# Mutating a minibinder against RcsB

The target is the transcriptional regulatory protein RcsB from Burkholderiaceae.

Target sequence: MTQAPLSRALSVAIADDHPMIRLAIKDVLGPLRLQEVAMCQSGNELLEALERQRFDLVVTDFSMEREQGNDDGLRMIQRIRSRFPQMPIVVFTMLTNPGLLACIQAEGVGGIVGKAEDPEILRRICLDALSESGGTHLSEAIANRIASAGGRPGASTRLLSPKELEVVRMFASGDSLTKIAAGFHRSLATVAAQKRSAMLKLNIANNADLIAYARENGLA

Starting binder sequence: DLTPAERVALRAFWYVISRLFRKFGNSDNMTLEDLRAMARRIAREYGLTPEEFEILRRYVGEYWNH

All structures and binding effects described here are computed predictions, not measurements.

## 1. Tyr15→Phe

Tyr15, on the starting binder's first helix, rests against target Pro119, and phenylalanine removes only its hydroxyl. Predicted affinity after Tyr15→Phe stands below that of the starting design, which remains the baseline. The new ring still meets Pro119, so the contacts do not explain the loss.

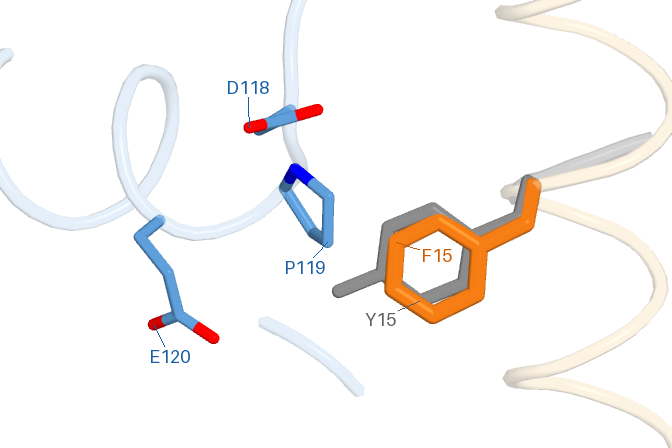
Tyr15→Phe beside target Asp118, Pro119 and Glu120, with the old side chain gray, the new one orange and target residues blue. These views use one predicted model apiece and draw its polar contacts as dashes; the description keeps to bonds found in a majority of the models.

## 2. His66→Leu

The binder's last residue, His66, hydrogen-bonds to the backbone of target Asp17 and touches His18 and Pro19 beside it. The computed outcome of His66→Leu is a loss of binding, so histidine stays.

Leucine finds no lasting partner, and binder Tyr63 loses target Met20, although binder Asp28 gains a salt bridge to target Arg215. A purely hydrophobic side chain probably suits this rather polar patch poorly.

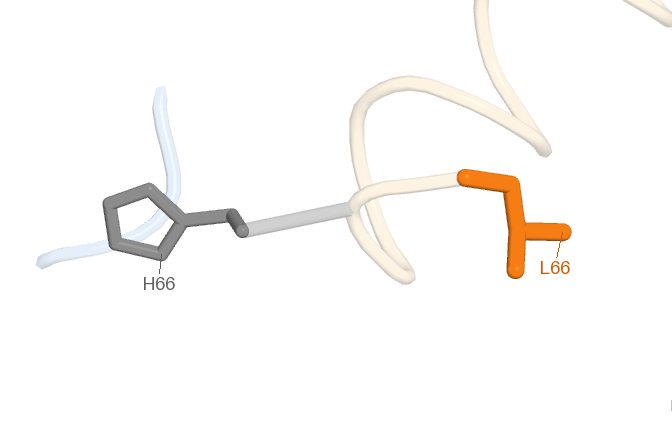
His66→Leu, with the old binder overlaid on the new pose and no target residue near enough to draw.

## 3. Tyr15→Leu

This design replaces the binder's ring against target Pro119 with a smaller, branched side chain. In the prediction, Tyr15→Leu seems to hurt, and it is dropped. Leucine keeps no stable contact with the target. Aromatic rings stack well on proline, but since phenylalanine also fell short, the preference appears to be for the whole tyrosine.

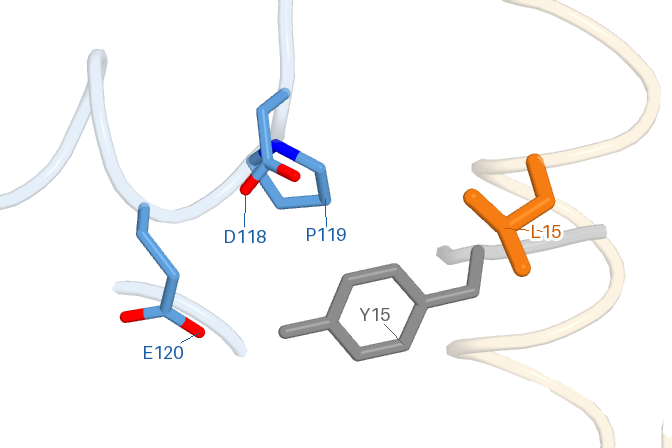
Tyr15→Leu near target Asp118, Pro119 and Glu120.

## 4. Phe13→Asn, Trp14→Asp and Phe21→Ile

All three sit on the first helix. Binder Phe13 touches target Met20 and Ile21, while binder Phe21 meets target Met94, Lys115 and Ala116. Binder Trp14 lies among target Ala24, Val28, Phe92, Pro119 and Leu122 and hydrogen-bonds to the Glu117 backbone.

The model suggests that these mutations leave affinity far lower than before, and the baseline stands. No reliable binding arrangement emerges. Putting a charge into tryptophan's hydrophobic pocket is a plausible cause, though the effects cannot be separated.

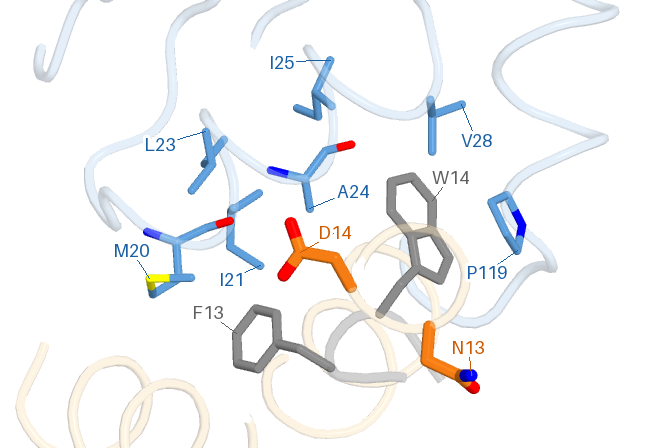
Trp14→Asp and Phe13→Asn overlaid on the earlier pose, with target residues including Met20, Ile21, Ala24, Val28 and Pro119.

## 5. His66→Asn

Asparagine puts a small amide in place of the binder's terminal imidazole, which contacts target Asp17, His18 and Pro19. With His66→Asn present, the binder's hold is predicted to tighten, and this design becomes the baseline.

Asn66 lies against Pro19 without histidine's hydrogen bond to Asp17, so the contacts offer no obvious reason for the gain. A compact polar residue may simply sit more comfortably here.

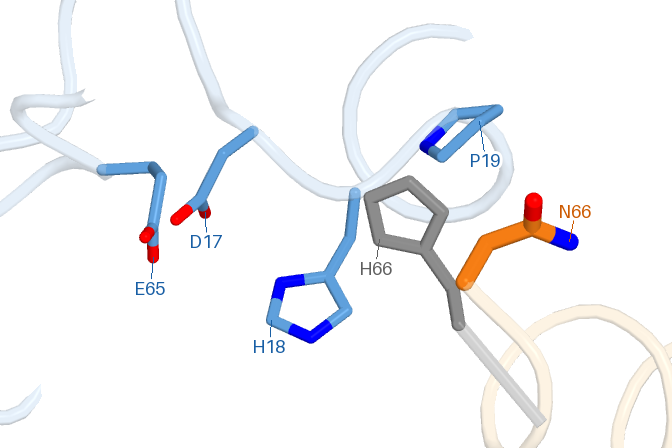
His66→Asn beside target Asp17, His18, Pro19 and Glu65.

## 6. Leu10→Tyr

Leu10, on the binder's first helix, fits against Leu23, Ala24 and Asp27 of a target helix. Modelled affinity after Leu10→Tyr stands far below the baseline's, and leucine is kept. The binder can no longer be placed with any certainty. The likely trouble is size, since closely paired helices leave little room for a long, rigid ring.

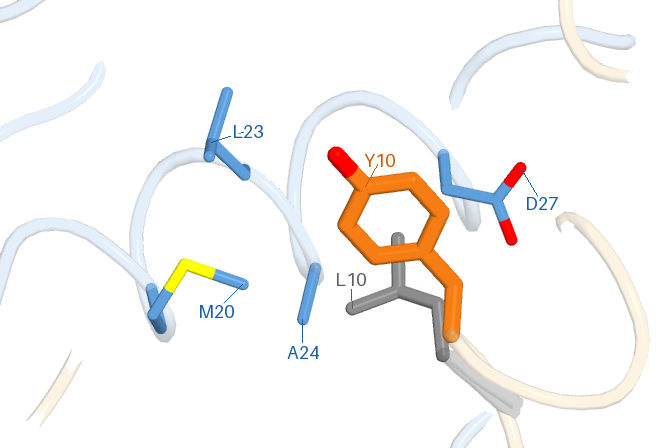
Leu10→Tyr with target Met20, Leu23, Ala24 and Asp27.

## 7. Asn26→Glu and Tyr59→Phe

Asn26, in a binder loop, touches target Met94 and Ala220 and hydrogen-bonds to the latter's backbone. Tyr59, on the binder's third helix, leans on target Met20. The predicted outcome of the pair is a gain in binding, and both enter the baseline.

Glu26 lies against target Leu95 and hydrogen-bonds to the Thr96 side chain and the backbone of Thr96 and Asn97. Phe59 keeps Met20, while binder Arg22 gives up its packing against target Ala116 and its salt bridge to target Asp118. A carboxylate is a good partner for backbone amides and a hydroxyl, which could explain the gain, but neither mutation is tested alone.

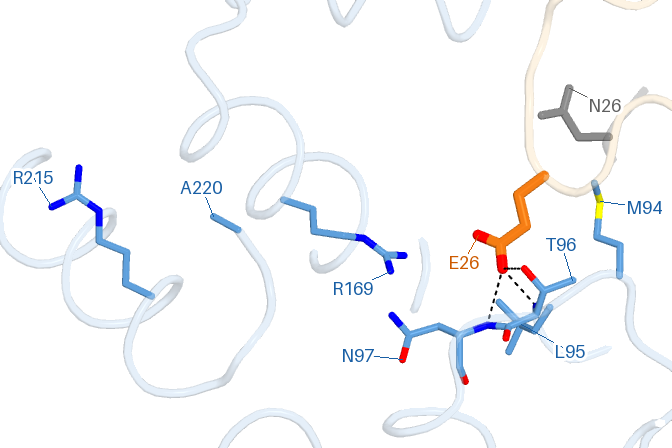
Asn26→Glu with target residues including Met94, Leu95, Thr96, Asn97 and Ala220.

## 8. Trp14→Glu, Tyr15→Glu and Ile17→Met

Along the binder's first helix, Trp14 fills its hydrophobic pocket, Tyr15 covers target Pro119 and Ile17 touches target Ile21. The combined change seems to hurt predicted binding badly and is discarded.

The binder adopts a different pose. Glu14 forms a salt bridge with target Lys195 and touches Arg196 next to it, Met17 meets target Ala193, and Glu15 has no settled partner. The added charges probably make this helix face a poor match for its original nonpolar site.

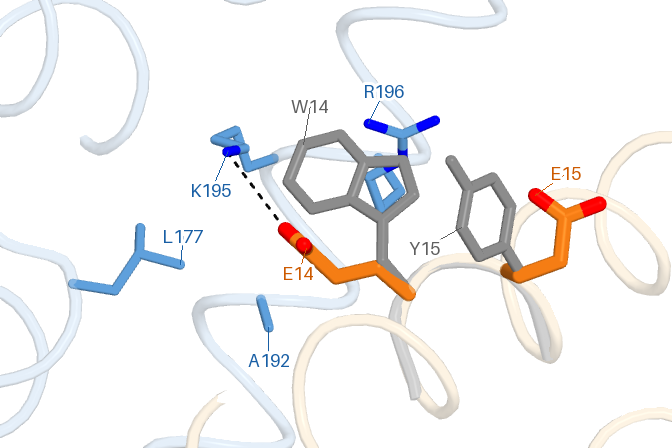
Trp14→Glu and Tyr15→Glu near target Leu177, Ala192, Lys195 and Arg196, with the old binder overlaid on the new pose.

## 9. Phe13→Trp and Glu26→Asp

Binder Phe13 spans target Met20 and Ile21, and binder Glu26 holds the target loop from Leu95 to Asn97. The model suggests that these mutations leave affinity much lower, so neither is kept.

Trp13 touches only Met20, and Asp26 rests against target Met94 without the loop hydrogen bonds. Both mutations preserve chemical class, which points to geometry: aspartate may be too short, the indole too broad, or both.

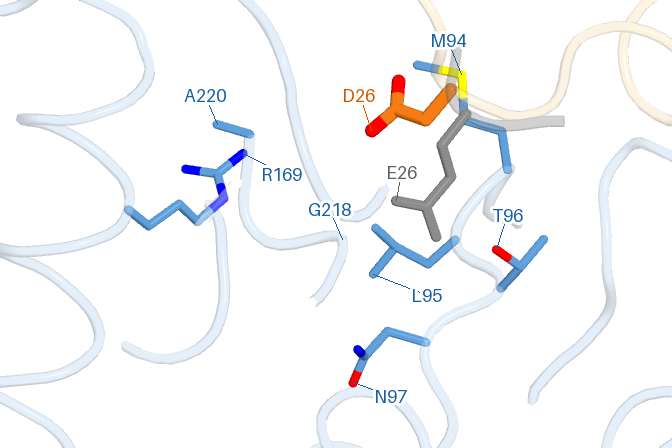
Glu26→Asp with target residues including Met94, Leu95, Thr96 and Asn97.

## 10. Met30→Phe

Met30 sits in a binder loop and makes no persistent contact with the target. With Met30→Phe in place, the binder's hold is expected to stay about the same, and the baseline is unchanged. Phenylalanine does not engage the target either, which is presumably why the swap matters so little.

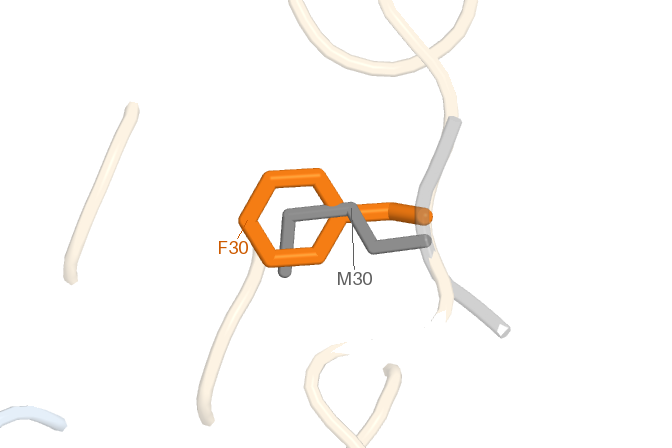
Met30→Phe, with no target residue close enough to show.

## 11. Tyr63→Leu

Tyr63, on the binder's third helix, covers target His18, Met20 and Ile21. Computed affinity after Tyr63→Leu falls far below that of the baseline, so tyrosine stays.

Leucine reaches only His18. Binder Phe13 also loses target Ile21, and binder Glu26 loses its hydrogen bonding to target Thr96. The large ring may therefore help seat the whole binder as well as covering its own patch.

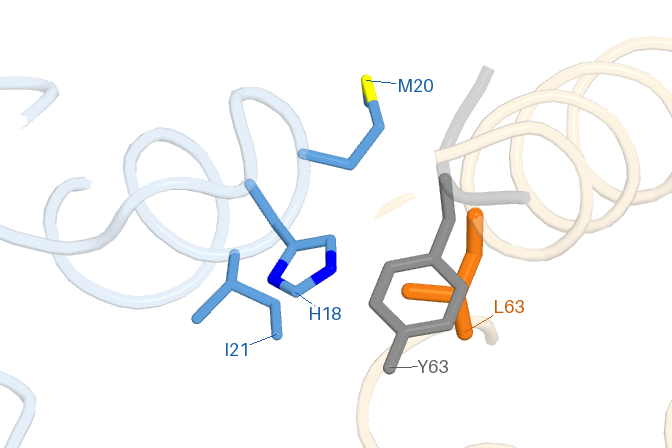
Tyr63→Leu beside target His18, Met20 and Ile21.

## 12. Asn66→Lys

Binder Asn66 touches target Pro19, and its backbone hydrogen-bonds to target Arg66. The modelled outcome of Asn66→Lys is no real change in binding, and asparagine remains.

Lysine lies along target Asp17 and His18 and forms salt bridges with target Asp17 and Glu65. At a chain end, such pairings may only just repay the cost of shedding water and ordering a flexible side chain.

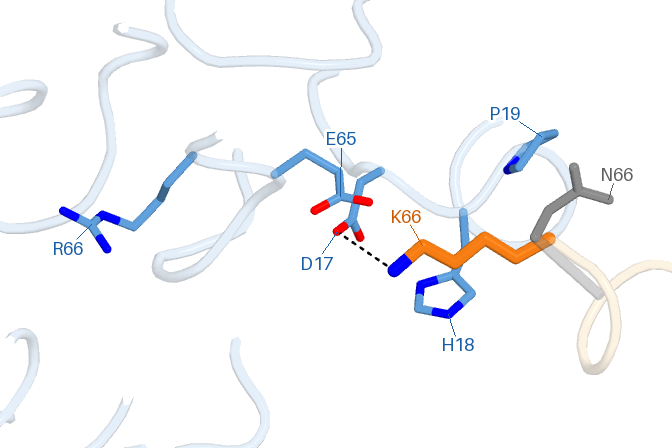
Asn66→Lys among target Asp17, His18, Pro19, Glu65 and Arg66.

## 13. Trp14→Asp, Glu26→Asp and Glu62→Ala

In the binder, Trp14 occupies the pocket by target Phe92, Glu26 bonds to target Thr96 and Asn97, and Glu62 on the third helix touches target Met20. Together the mutations seem to hurt severely in the prediction, and all are dropped.

The model finds no convincing pose. Asp14 and Asp26 each appeared in an earlier design with a large predicted loss, but never alone, so the blame cannot be apportioned.

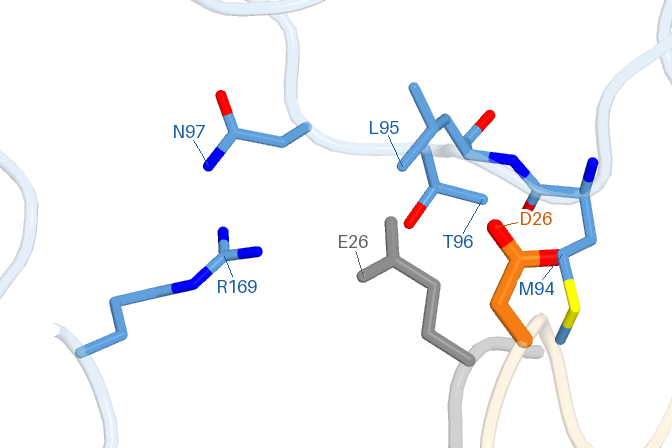
Glu26→Asp overlaid on the earlier pose, near target Met94, Leu95, Thr96, Asn97 and Arg169.

## 14. Ile17→Met, Asp28→Asn and Met30→Phe

Binder Ile17 touches target Ile21, while the binder's loop residues Asp28 and Met30 have no regular target partner. The model suggests that these mutations leave affinity higher than before, and all three pass into the baseline.

Asn28 now meets target Met94, Met17 only grazes Ile21, and Phe30 remains unengaged. A neutral amide may be easier to place beside methionine than a carboxylate. Met30→Phe did little alone, which points toward the other mutations or the combination without singling one out.

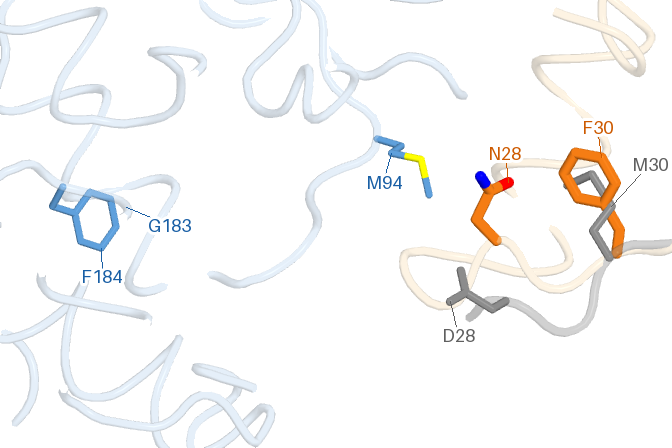
Asp28→Asn and Met30→Phe with target Met94, Gly183 and Phe184.

## 15. Phe13→Asp, Trp14→Asp and Tyr15→Glu

These consecutive binder aromatics cover the target from Met20 and Ile21, through the tryptophan pocket, to Pro119. With all three made acidic, the binder's hold is predicted to loosen drastically, and the baseline is retained.

No well-defined complex results. The mutations remove much nonpolar surface, and the new charges would probably be costly to bury, particularly near target Asp27 and Asp118.

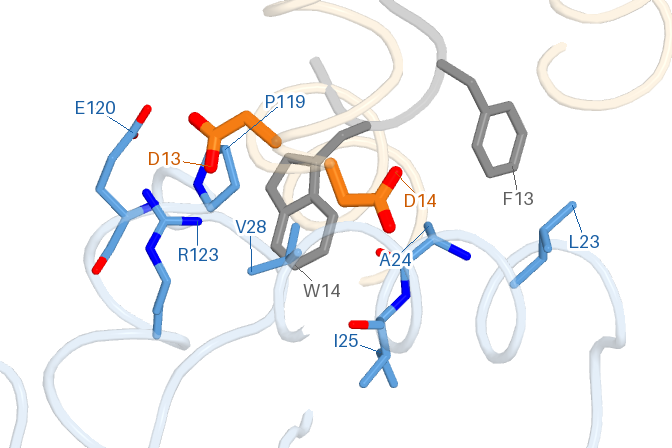
Trp14→Asp and Phe13→Asp overlaid on the earlier pose, with target residues including Ala24, Ile25, Val28 and Pro119.

## 16. Arg7→Lys, Asn28→Glu and Tyr63→Asn

Arg7, on the binder's first helix, forms a salt bridge with target Asp27. Binder Asn28 touches target Met94, and binder Tyr63 covers target His18, Met20 and Ile21. Predicted affinity after these mutations stands far below the baseline's, and none is carried forward.

Lys7 scarcely reaches Asp27, while Glu28 keeps Met94. Asn63 retains His18 and Met20 and bonds to the Met20 backbone, but misses Ile21. The first helix gains some packing, yet binder Glu26 loses packing and a hydrogen bond with target Thr96. The echo of Tyr63→Leu suggests that the missing ring contributes, perhaps along with the lost salt bridge.

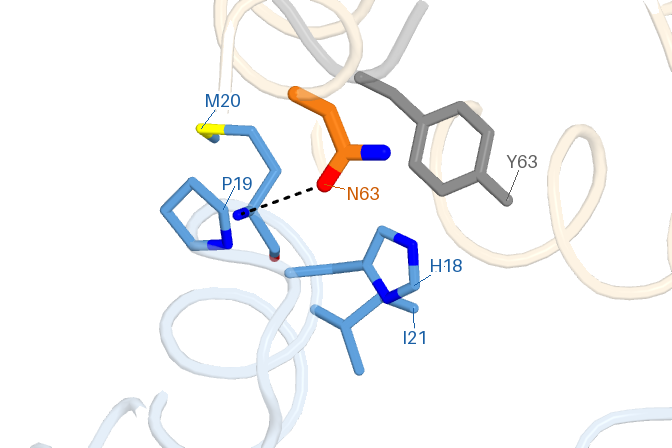
Tyr63→Asn beside target His18, Pro19, Met20 and Ile21.

## 17. Leu10→Val

Valine shortens the binder side chain lying against target Leu23, Ala24 and Asp27. The computed outcome of Leu10→Val is a loss of binding, so leucine stays.

Valine keeps the same neighbors, while binder Leu2 picks up target Leu23 and binder Glu26 picks up target Met94, so the contacts alone do not explain the loss. Valine may fill the space less snugly, and it favors helices less. Taken with the tyrosine result, this suggests a narrow tolerance for size.

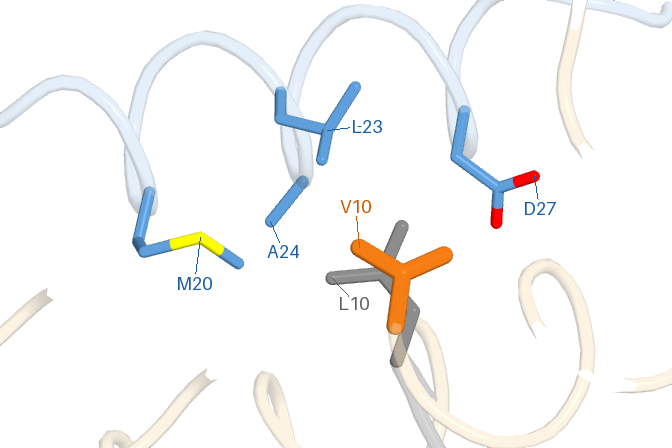
Leu10→Val with target Met20, Leu23, Ala24 and Asp27.

## 18. Leu10→Gln, Phe13→Ser and Phe21→Tyr

Binder Leu10 and Phe13 line the target helix from Met20 to Asp27, and binder Phe21 sits against target Met94, Lys115 and Ala116. The model suggests that these mutations leave affinity far lower, and they are set aside.

There is no dependable pose to inspect. Each mutation adds polarity to the binder's hydrophobic face, which probably makes it harder to bury, though their separate shares are unknown.

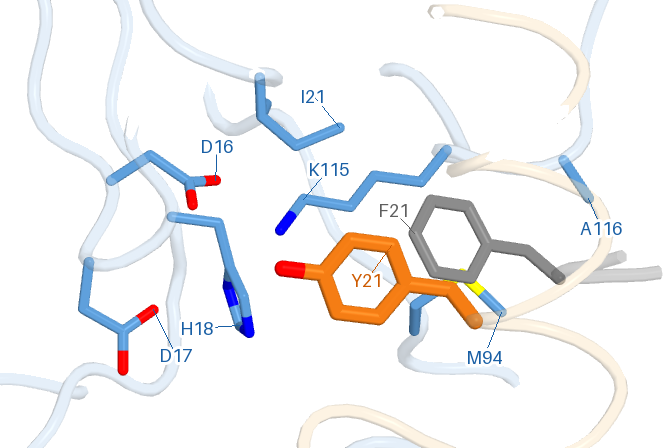
Phe21→Tyr with target residues including Asp16, Ile21, Met94, Lys115 and Ala116.

## The final design and what RcsB wants

The best design is design 14, which carries Ile17→Met, Asn26→Glu, Asp28→Asn, Met30→Phe, Tyr59→Phe and His66→Asn. It is predicted to bind far better than the starting binder, with a confidently modelled interface.

Final binder sequence: DLTPAERVALRAFWYVMSRLFRKFGESNNFTLEDLRAMARRIAREYGLTPEEFEILRRFVGEYWNN

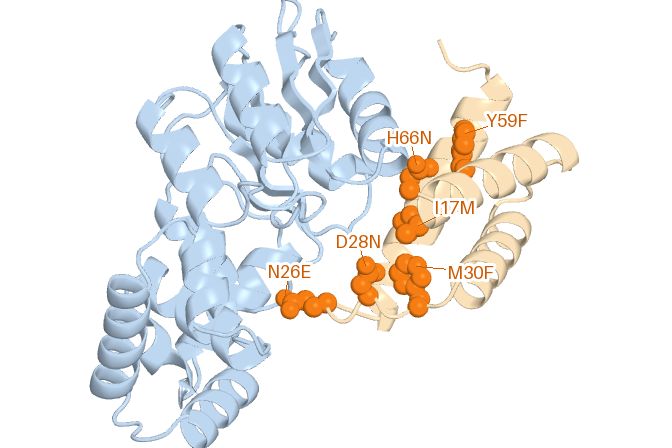
The final complex, with the target pale blue, the binder pale orange and side chains that differ from the start as orange spheres.

The predictions favor a binder whose first helix presents a closely fitted hydrophobic face. Leu10 and Phe13 lie along the target's Met20–Asp27 stretch, Trp14 fills the pocket by target Phe92, Tyr15 covers target Pro119, and Phe21 meets target Met94 and Ala116. Binder Arg7 pairs with target Asp27, and Tyr63 on the third helix covers target His18, Met20 and Ile21. Single mutations support Leu10, Tyr15 and Tyr63, whereas the case for the others rests on contacts and combined mutations.

Around this core, the favored designs have glutamate at binder position 26 reaching target Thr96 and Asn97, a neutral amide at 28, and asparagine or lysine at 66. Position 30 accepts methionine or phenylalanine. The predictions disfavor charged or polar replacements on the hydrophobic face, resizing Leu10, trimming Tyr15 or Tyr63, and ending the chain in leucine.